Q: What is the target here, and what does the binder look like at the start?
Target sequence: MQARRLWLDNARFPGKNTSPAALRERIDAARCWGPPFQLLQTYIARHNRENRSGSETGVVIAFASILDHVLKRLHAQNGTTSDMSFANRIALAKRNTIISDDEFNHLTLVRSIRNAFGHEHDVSLANEPQKSQCEKLYADVIGDGATYPLRRQFSSACAEIMGNLLPRLNSSF
Starting binder sequence: VKKIEQEIRFKNSDLPLKVTAEQSEDDPDKVTVKISTDEGESVPFEMDVDADEDDDDDLFVVLIAVAAFVAGLLSSPN

Structure prediction before any mutation:
């Protein structure tokens, strides 16, 4: 068993005076979360399946696709047609204030890394610029990743981005 | 790795949350997630996430994604 500590800088968290009892009650109520939670499970399983294959390309492409699908759903629930590229879906999400400036930057890093894997034969997260982009992504989203392999850094950062976005979906979409 | 645990703190709360992800011995594809405070634990969430028994990357991804998801829900006005 391995215990780890993360510090999430989540400005969206409820106010300073939330009592422990009220916080626990909201956590317990959240376990019946409907379709957004079902999507969380489905997307995590998709990643884990690709990760089991050992393919760095498979993991990068899969998680970029997952994040793009989440954006497509967020656009759809706001009545916005988003039949467009991943880059344009990210830009539109920022323009419509669906995502923050920080989230825009993080998703742009994900897209840049994914594009290298879609266009190059001998691409690796260990090669520049993907290595620096992956390290920046992890540092911006989670923190110091120096002890982790780059594939874990990428997957973990994408997992946090996905986890932050999915709760914004309507429970009945 | 069959179990991983993460302490999480939020800017707006003095109350740390602890998130535990534990792989089921009965069905290795399933992971049980618990969220606890100093006042107790949530009811466990069972997730079917196709996790590998020997790869703690899978468990770490589950833990991070769920922690972020819960933080997002707790930030909702609903």
């Amino acid at each position: 068993m391995q215990a780890r500590r993360l510090w999430l800088d989540n400005a969206r968290f409820p106010g300073k005076n939330t009592s422990p009892a009220a916080l626990r009650e909201r956590i317990d109520a959240a376990r019946c979360w409907g379709p957004p939670f079902q999507l969380l499970q489905t997307y995590i399983a998709r990643h884990n399946r690709e990760n089991r294959s050992g393919s760095e390309t498979g993991v990068v492409i899969a998680f970029a696709s997952i994040l793009d699908h989440v954006l497509k759903r967020l656009h759809a629930q706001n009545g916005t047609t988003s039949d467009m590229s991943f880059a344009n879906r990210i830009a539109l999400a920022k323009r419509n204030t669906i995502i923050s400036d920080d989230e825009f930057n993080h998703l742009t890093l994900v897209r840049s890394i994914r594009n290298a894997f879609g266009h190059e034969h001998d691409v690796s997260l260990a090669n520049e610029p993907q290595k620096s982009q992956c390290e920046k992504l992890y540092a911006d989203v989670i923190g110091d990743g120096a002890t982790y392999p780059l594939r874990r850094q990428f997957s973990s950062a994408c997992a946090e981005i996905m986890g932050n976005l999915l709760p914004r979906l309507n429970s009945s979409f | 790795v069959k179990k991983i645990e993460q302490e999480i703190r939020f800017k707006n709360s003095d109350l740390p949350l602890k998130v535990t992800a534990e792989q089921s011995e009965d069905d290795p594809d399933k992971v049980t997630v618990k969220i606890s405070t100093d006042e107790g634990e949530s009811v466990p969430f069972e997730m079917d996430v196709d996790a590998d028994e020997d790869d703690d990357d899978d468990l770490f991804v589950v833990l991070i994604a769920v922690a972020a998801f819960v933080a997002g829900l707790l930030s909702s006005p609903n």

A: The target is a DUF4145 domain-containing protein from Ensifer adhaerens; the sequence may be one domain of it. The binder is a 78-residue minibinder. No laboratory measurements stand behind this discussion: structures and binding effects alike are computational predictions.

Q: Where does the binder sit?

A: Mostly on the target's helices, beside a short target strand, Leu6 to Leu8. The binder's first strand pairs with that strand through backbone hydrogen bonds. Its long C-terminal helix lies across target helices, facing a greasy area around Trp33, Phe37 and Leu40 and a more polar one around Asn48, Asn51 and Arg152. Loops and another strand fill in around Gln41 to Arg52.

Q: Take Ala51Ile first. Binder Ala51 is in a loop, and its backbone hydrogen-bonds to target Arg52. What does a bulkier side chain do?

A: The edit is predicted to be neutral, so the starting design remains the current lead. Ile51 only grazes target Asn48 and Arg52, and the backbone hydrogen bond is no longer seen. The added greasy bulk probably finds little to pack against among these polar neighbours.

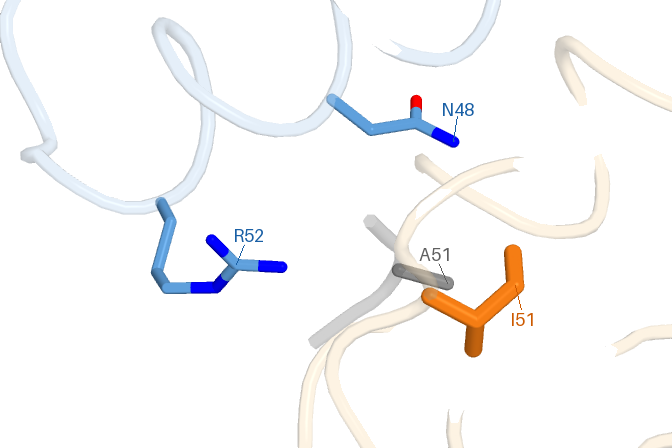
The Ala51Ile edit near target Asn48 and Arg52, with the old side chain in gray, the new one in orange and target residues in blue. Only one of the repeated predictions is pictured each time, with dashes for its possible hydrogen bonds; the text follows the consensus of the predictions, so the two can differ.

Q: Next is Ala65Val, on the binder's helix. Ala65 packs against target Ile44 and Ala159. Does more bulk help there?

A: This mutant ranks lower, and the current lead stays. Val65 actually touches more of the target, adding Leu40 and Met162 to the original pair. A likely reason is that the larger side chain is a tight fit, though the contacts alone don't show strain.

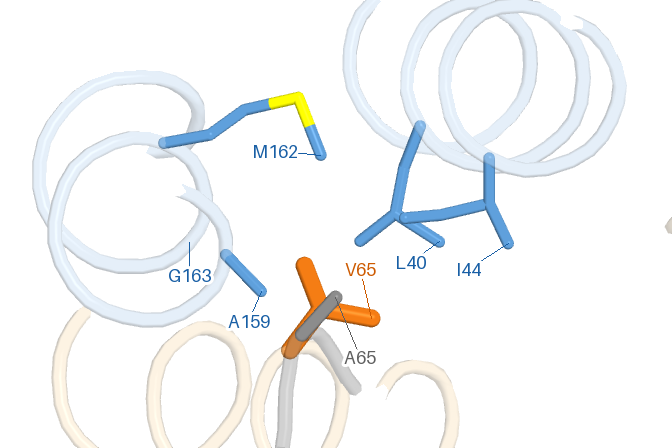
The Ala65Val edit, with target Leu40, Ile44, Ala159, Met162 and Gly163.

Q: What about Asp58Glu? Asp58, also on the helix, packs on target Asn48 and hydrogen-bonds to Asn51.

A: Predicted affinity is essentially unchanged, and the lead is kept. Glu58 keeps both contacts and also packs on Asn51. The two side chains carry the same charge and differ by one carbon in length, so similar behaviour is plausible.

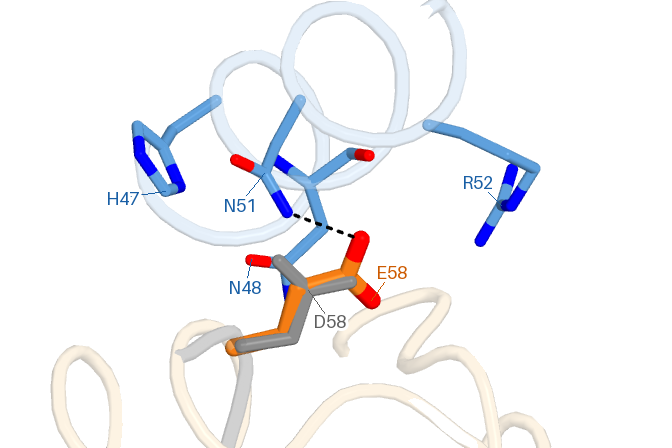
The Asp58Glu edit, with target His47, Asn48, Asn51 and Arg52.

Q: Now a double mutant, Asp55Glu with Ala65Leu. Asp55 hydrogen-bonds to target Asn51, while Ala65 has the same Ile44 and Ala159 contacts as before.

A: It is a much poorer predicted binder, and the current lead is unchanged. The model no longer settles on a reliable placement, so there are no new contacts to interpret. Leu65 may be too large for its site, in line with the valine result, but the pair doesn't show how much Glu55 contributes.

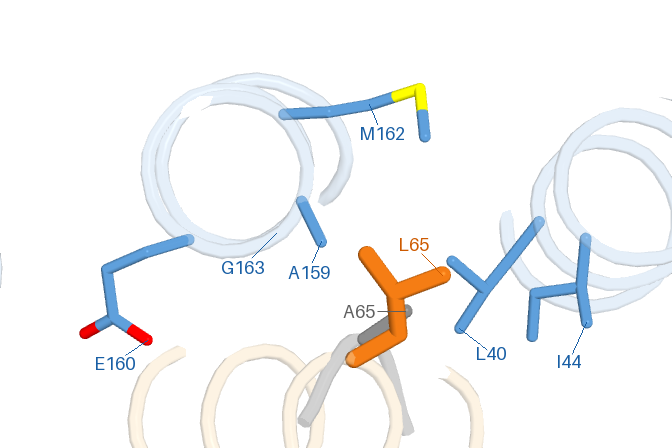
The Ala65Leu edit, with target Leu40, Ile44, Ala159, Glu160, Met162 and Gly163.

Q: Phe69Glu puts a charge on the helix. Phe69 packs against target Trp33, Pro36, Phe37, Leu40, Leu166 and Pro167. How does that fare?

A: The edit is predicted to be strongly deleterious, so the lead holds. Glu69 still touches Trp33 and Pro167, and meets Gly163, but loses Pro36, Phe37, Leu40 and Leu166. The probable cause is that a charged side chain replaces an aromatic one in a greasy pocket.

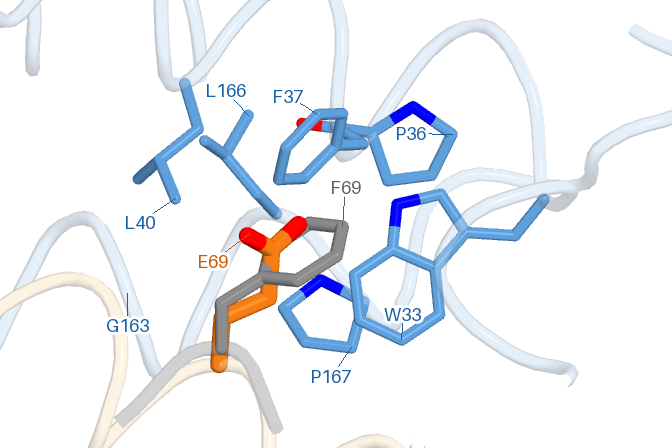
The Phe69Glu edit, with target Trp33, Pro36, Phe37, Leu40, Gly163, Leu166 and Pro167.

Q: On the first strand, Gln6Ala trims a side chain that hydrogen-bonds to the backbone of target Arg4 and packs on Arg4 and Leu6. Is that contact needed?

A: Apparently not much: the mutant ranks level with the current lead, which stays. Ala6 keeps Leu6 but loses both contacts with Arg4. The side-chain hydrogen bond seems to add little here, perhaps because it is exposed to competing water.

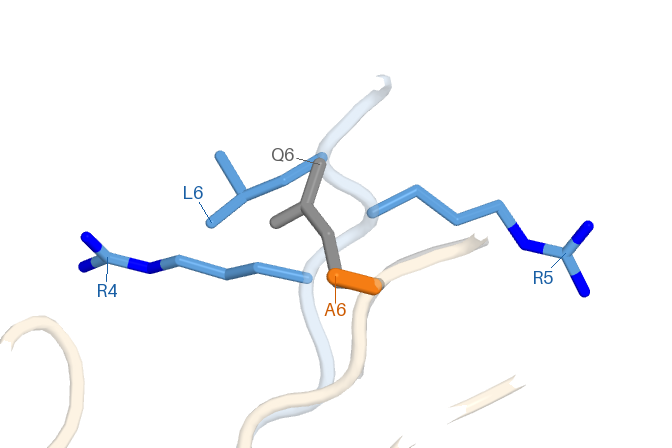
The Gln6Ala edit, with target Arg4, Arg5 and Leu6.

Q: Asp56Glu comes next. Asp56 starts the helix and makes only slight contact with target Arg152. Does the longer acid matter?

A: It is predicted to improve binding, and this mutant becomes the current lead. Glu56 forms a salt bridge with target Arg152 and packs on Met1. The extra length probably lets the negative charge engage the arginine more fully.

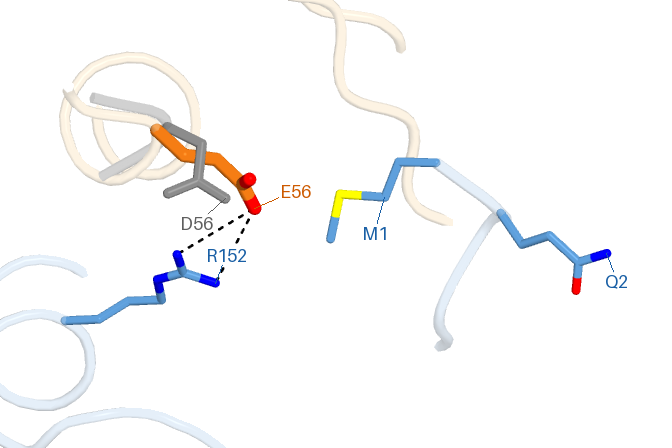
The Asp56Glu edit, with target Met1, Gln2 and Arg152.

Q: With Glu56 in place, try Ile64Asn. Ile64 is on the helix and packs on target Leu6, Ser156, Ala159 and Glu160.

A: Predicted affinity falls, so the Glu56 design stays in the lead. Asn64 gains hydrogen bonds to target Arg4 and Ser156 and still packs on Glu160, but gives up Leu6 and Ala159. The new polar contacts probably don't repay the lost greasy packing.

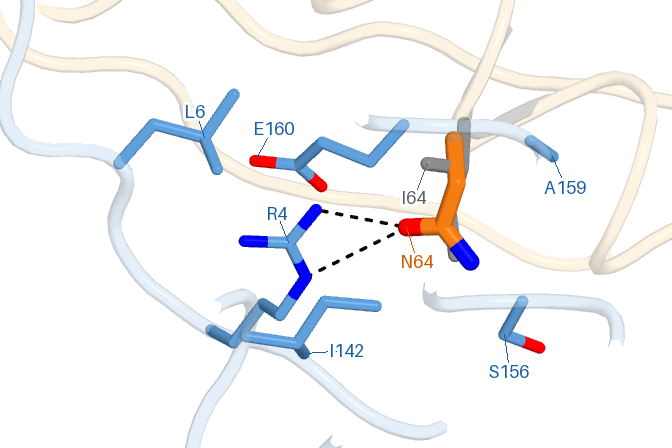
The Ile64Asn edit, with target Arg4, Leu6, Ile142, Ser156, Ala159 and Glu160.

Q: What if two tyrosines go in together, Gln6Tyr and Asp57Tyr? In this lead, Gln6 packs on target Arg4 and Leu6, and Asp57 packs on Arg152 and makes a salt bridge with it.

A: The pair is predicted to be neutral, and the lead is retained. Tyr6 keeps the packing and adds a hydrogen bond to Arg4. Tyr57 swaps the salt bridge for a hydrogen bond to the backbone of Arg152, and also packs on Ser155. Gains and losses may offset each other, but the two edits can't be separated.

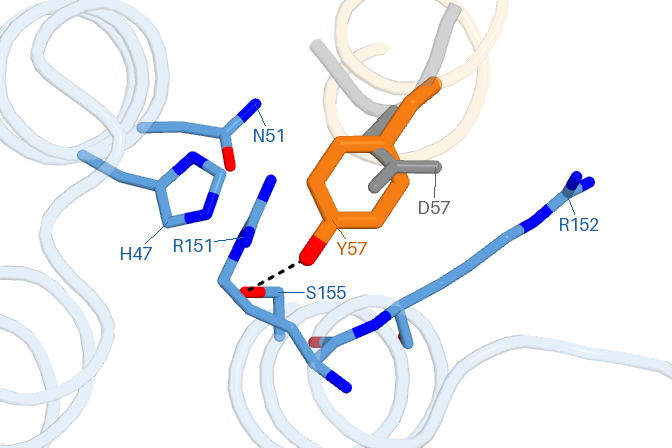
The Asp57Tyr edit, with target His47, Asn51, Arg151, Arg152 and Ser155.

Q: Another pair is Glu46Asp with Val61Ser. Glu46, on a strand, barely meets target Gln41; Val61, on the helix, packs on His47, Phe63 and Ser155.

A: This mutant ranks far lower, leaving the current lead in place. Asp46 has no lasting contact. Ser61 keeps His47 and hydrogen-bonds to Ser156, but loses Phe63 and Ser155. Less greasy surface at position 61 is a plausible cause, though this pair alone can't assign the blame.

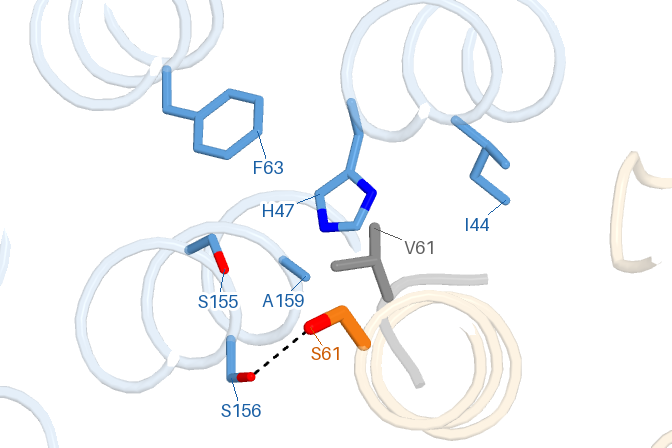
The Val61Ser edit, with target Ile44, His47, Phe63, Ser155, Ser156 and Ala159.

Q: Asp58Glu returns, now joined by Val66Tyr. Asp58 has its usual Asn48 packing and Asn51 hydrogen bond, and Val66, on the helix, only brushes target Leu40.

A: The double mutant is a better predicted binder and takes over as the current lead. Glu58 keeps the contacts of Asp58, while Tyr66 packs on target Trp33 and Phe37. The new aromatic packing is a likely contributor, especially as Asp58Glu alone is neutral in the starting design, but Tyr66 isn't tested by itself.

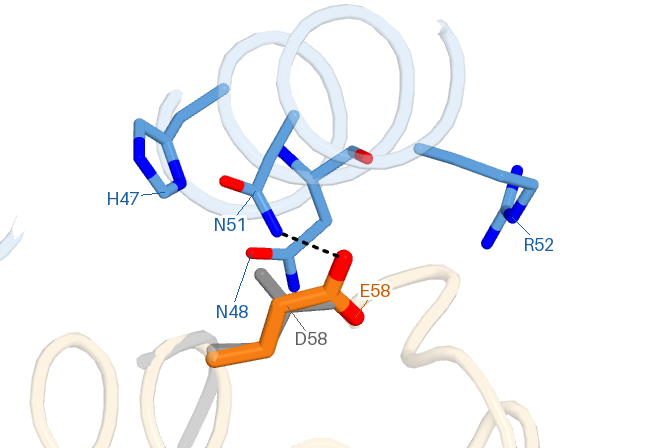
The Asp58Glu edit, with target His47, Asn48, Asn51 and Arg52.

Q: Building on that lead, what does Asn78Ser do at the C-terminus? Asn78 has no lasting contact with the target.

A: Binding is predicted to hold steady, so the lead doesn't change. Ser78 doesn't reach the target either, which probably explains the small effect.

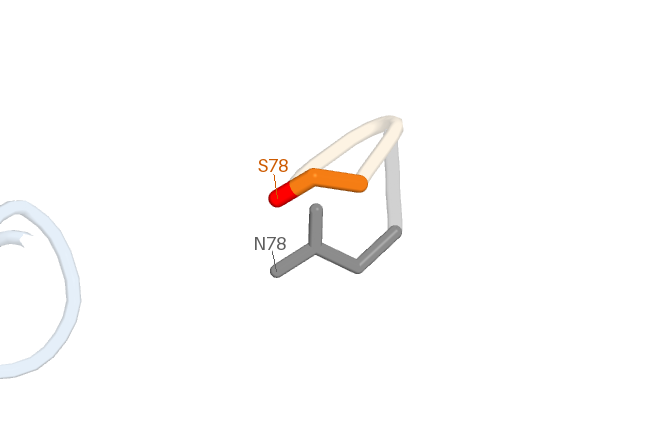
The Asn78Ser edit at the binder's C-terminus, with no target residue close enough to be drawn.

Q: Arg9Tyr and Val62Tyr come as a pair. Arg9, on the first strand, packs on target Arg5 and Trp7, with its positive charge near that of Arg5, and its backbone bonds to Leu6 and Leu8. Val62, on the helix, barely reaches Ile44.

A: The pair is predicted to impair binding severely, and the current lead survives. The whole binder shifts. Tyr9 makes only slight contact with target Arg4 and Leu8, while Tyr62 packs on Ile44. Removing the like charges brings no visible benefit, perhaps because the strand pairing is lost, but the edits can't be judged separately.

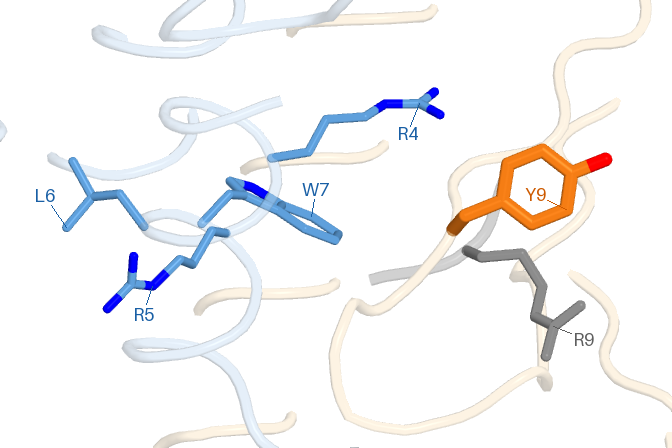
The Arg9Tyr edit, with target Arg4, Arg5, Leu6 and Trp7.

Q: Does Ile64Asn behave differently in this newer lead, where Ile64 packs on target Ala159 and Glu160?

A: No, it is again predicted to be deleterious, and the lead stands. The binder shifts, and Asn64 makes only loose contact with target Ile142, Ser156, Ala159 and Glu160. As before, a polar side chain is probably a poor replacement for a greasy one here.

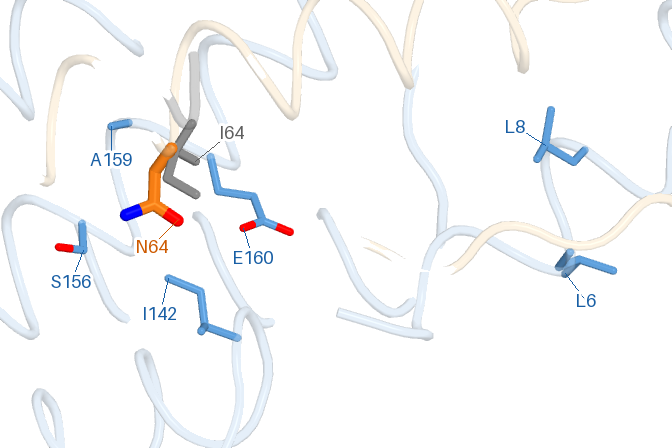
The Ile64Asn edit in the newer lead, with target Leu6, Leu8, Ile142, Ser156, Ala159 and Glu160.

Q: And Val61Ser without a partner? Val61 packs on target His47 and Ser155 in this lead.

A: On its own it still ranks far below the current lead, which is kept. The predicted placement is too uncertain to read contacts from. Serine is smaller and more polar than valine, so lost greasy packing is the likely problem.

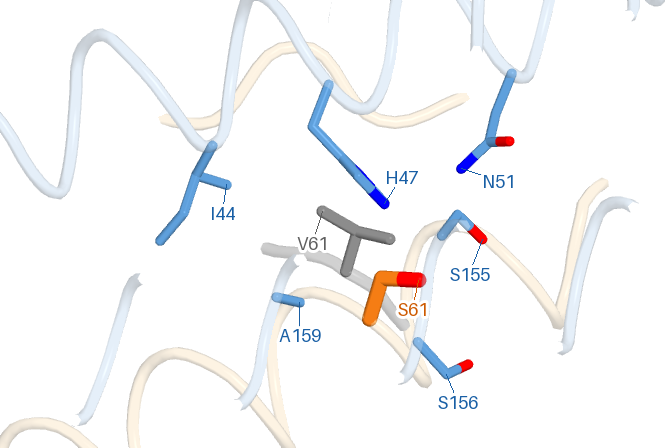
The Val61Ser edit on its own, with target Ile44, His47, Asn51, Ser155, Ser156 and Ala159.

Q: Which design is best overall?

A: The one carrying Asp56Glu, Asp58Glu and Val66Tyr, which ranks far above the starting design in the predictions.
Best binder sequence: VKKIEQEIRFKNSDLPLKVTAEQSEDDPDKVTVKISTDEGESVPFEMDVDADEDDEDELFVVLIAYAAFVAGLLSSPN

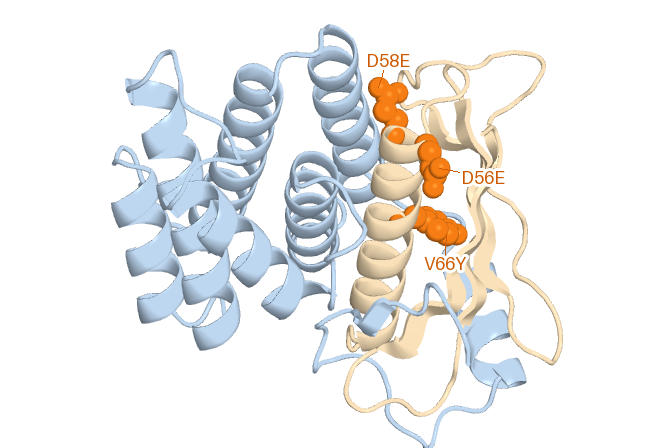
The whole complex, with the target in pale blue, the binder in pale orange and the side chains that differ from the start as orange spheres.

Q: What does this target want from a binder?

A: The predictions favor a helix with a greasy face. Position 69 wants a large aromatic such as Phe in the pocket around target Trp33, Phe37 and Leu40, and not a charge. Positions 61 and 64 favor Val and Ile over the polar Ser and Asn. Position 65 favors small Ala: Val is worse, and Leu fares badly alongside another edit. Tyr66 looks useful against Trp33 and Phe37, though it is only seen together with Glu58.

At the start of the helix, acids suit target Arg152. Glu is favored over Asp at 56, while Asp57 also makes a salt bridge but may be replaceable. Either acid seems to serve at 58, near Asn48 and Asn51.

The first strand's backbone pairing with target Leu6 and Leu8 looks worth preserving, though only a double mutant bears on it. Position 6 is tolerant, as are 51 and 78 to the single changes tried. The broad advice is to keep the helix greasy where it meets greasy surface, put acids by the arginine, and avoid assuming that more contacts or more bulk mean better predicted binding.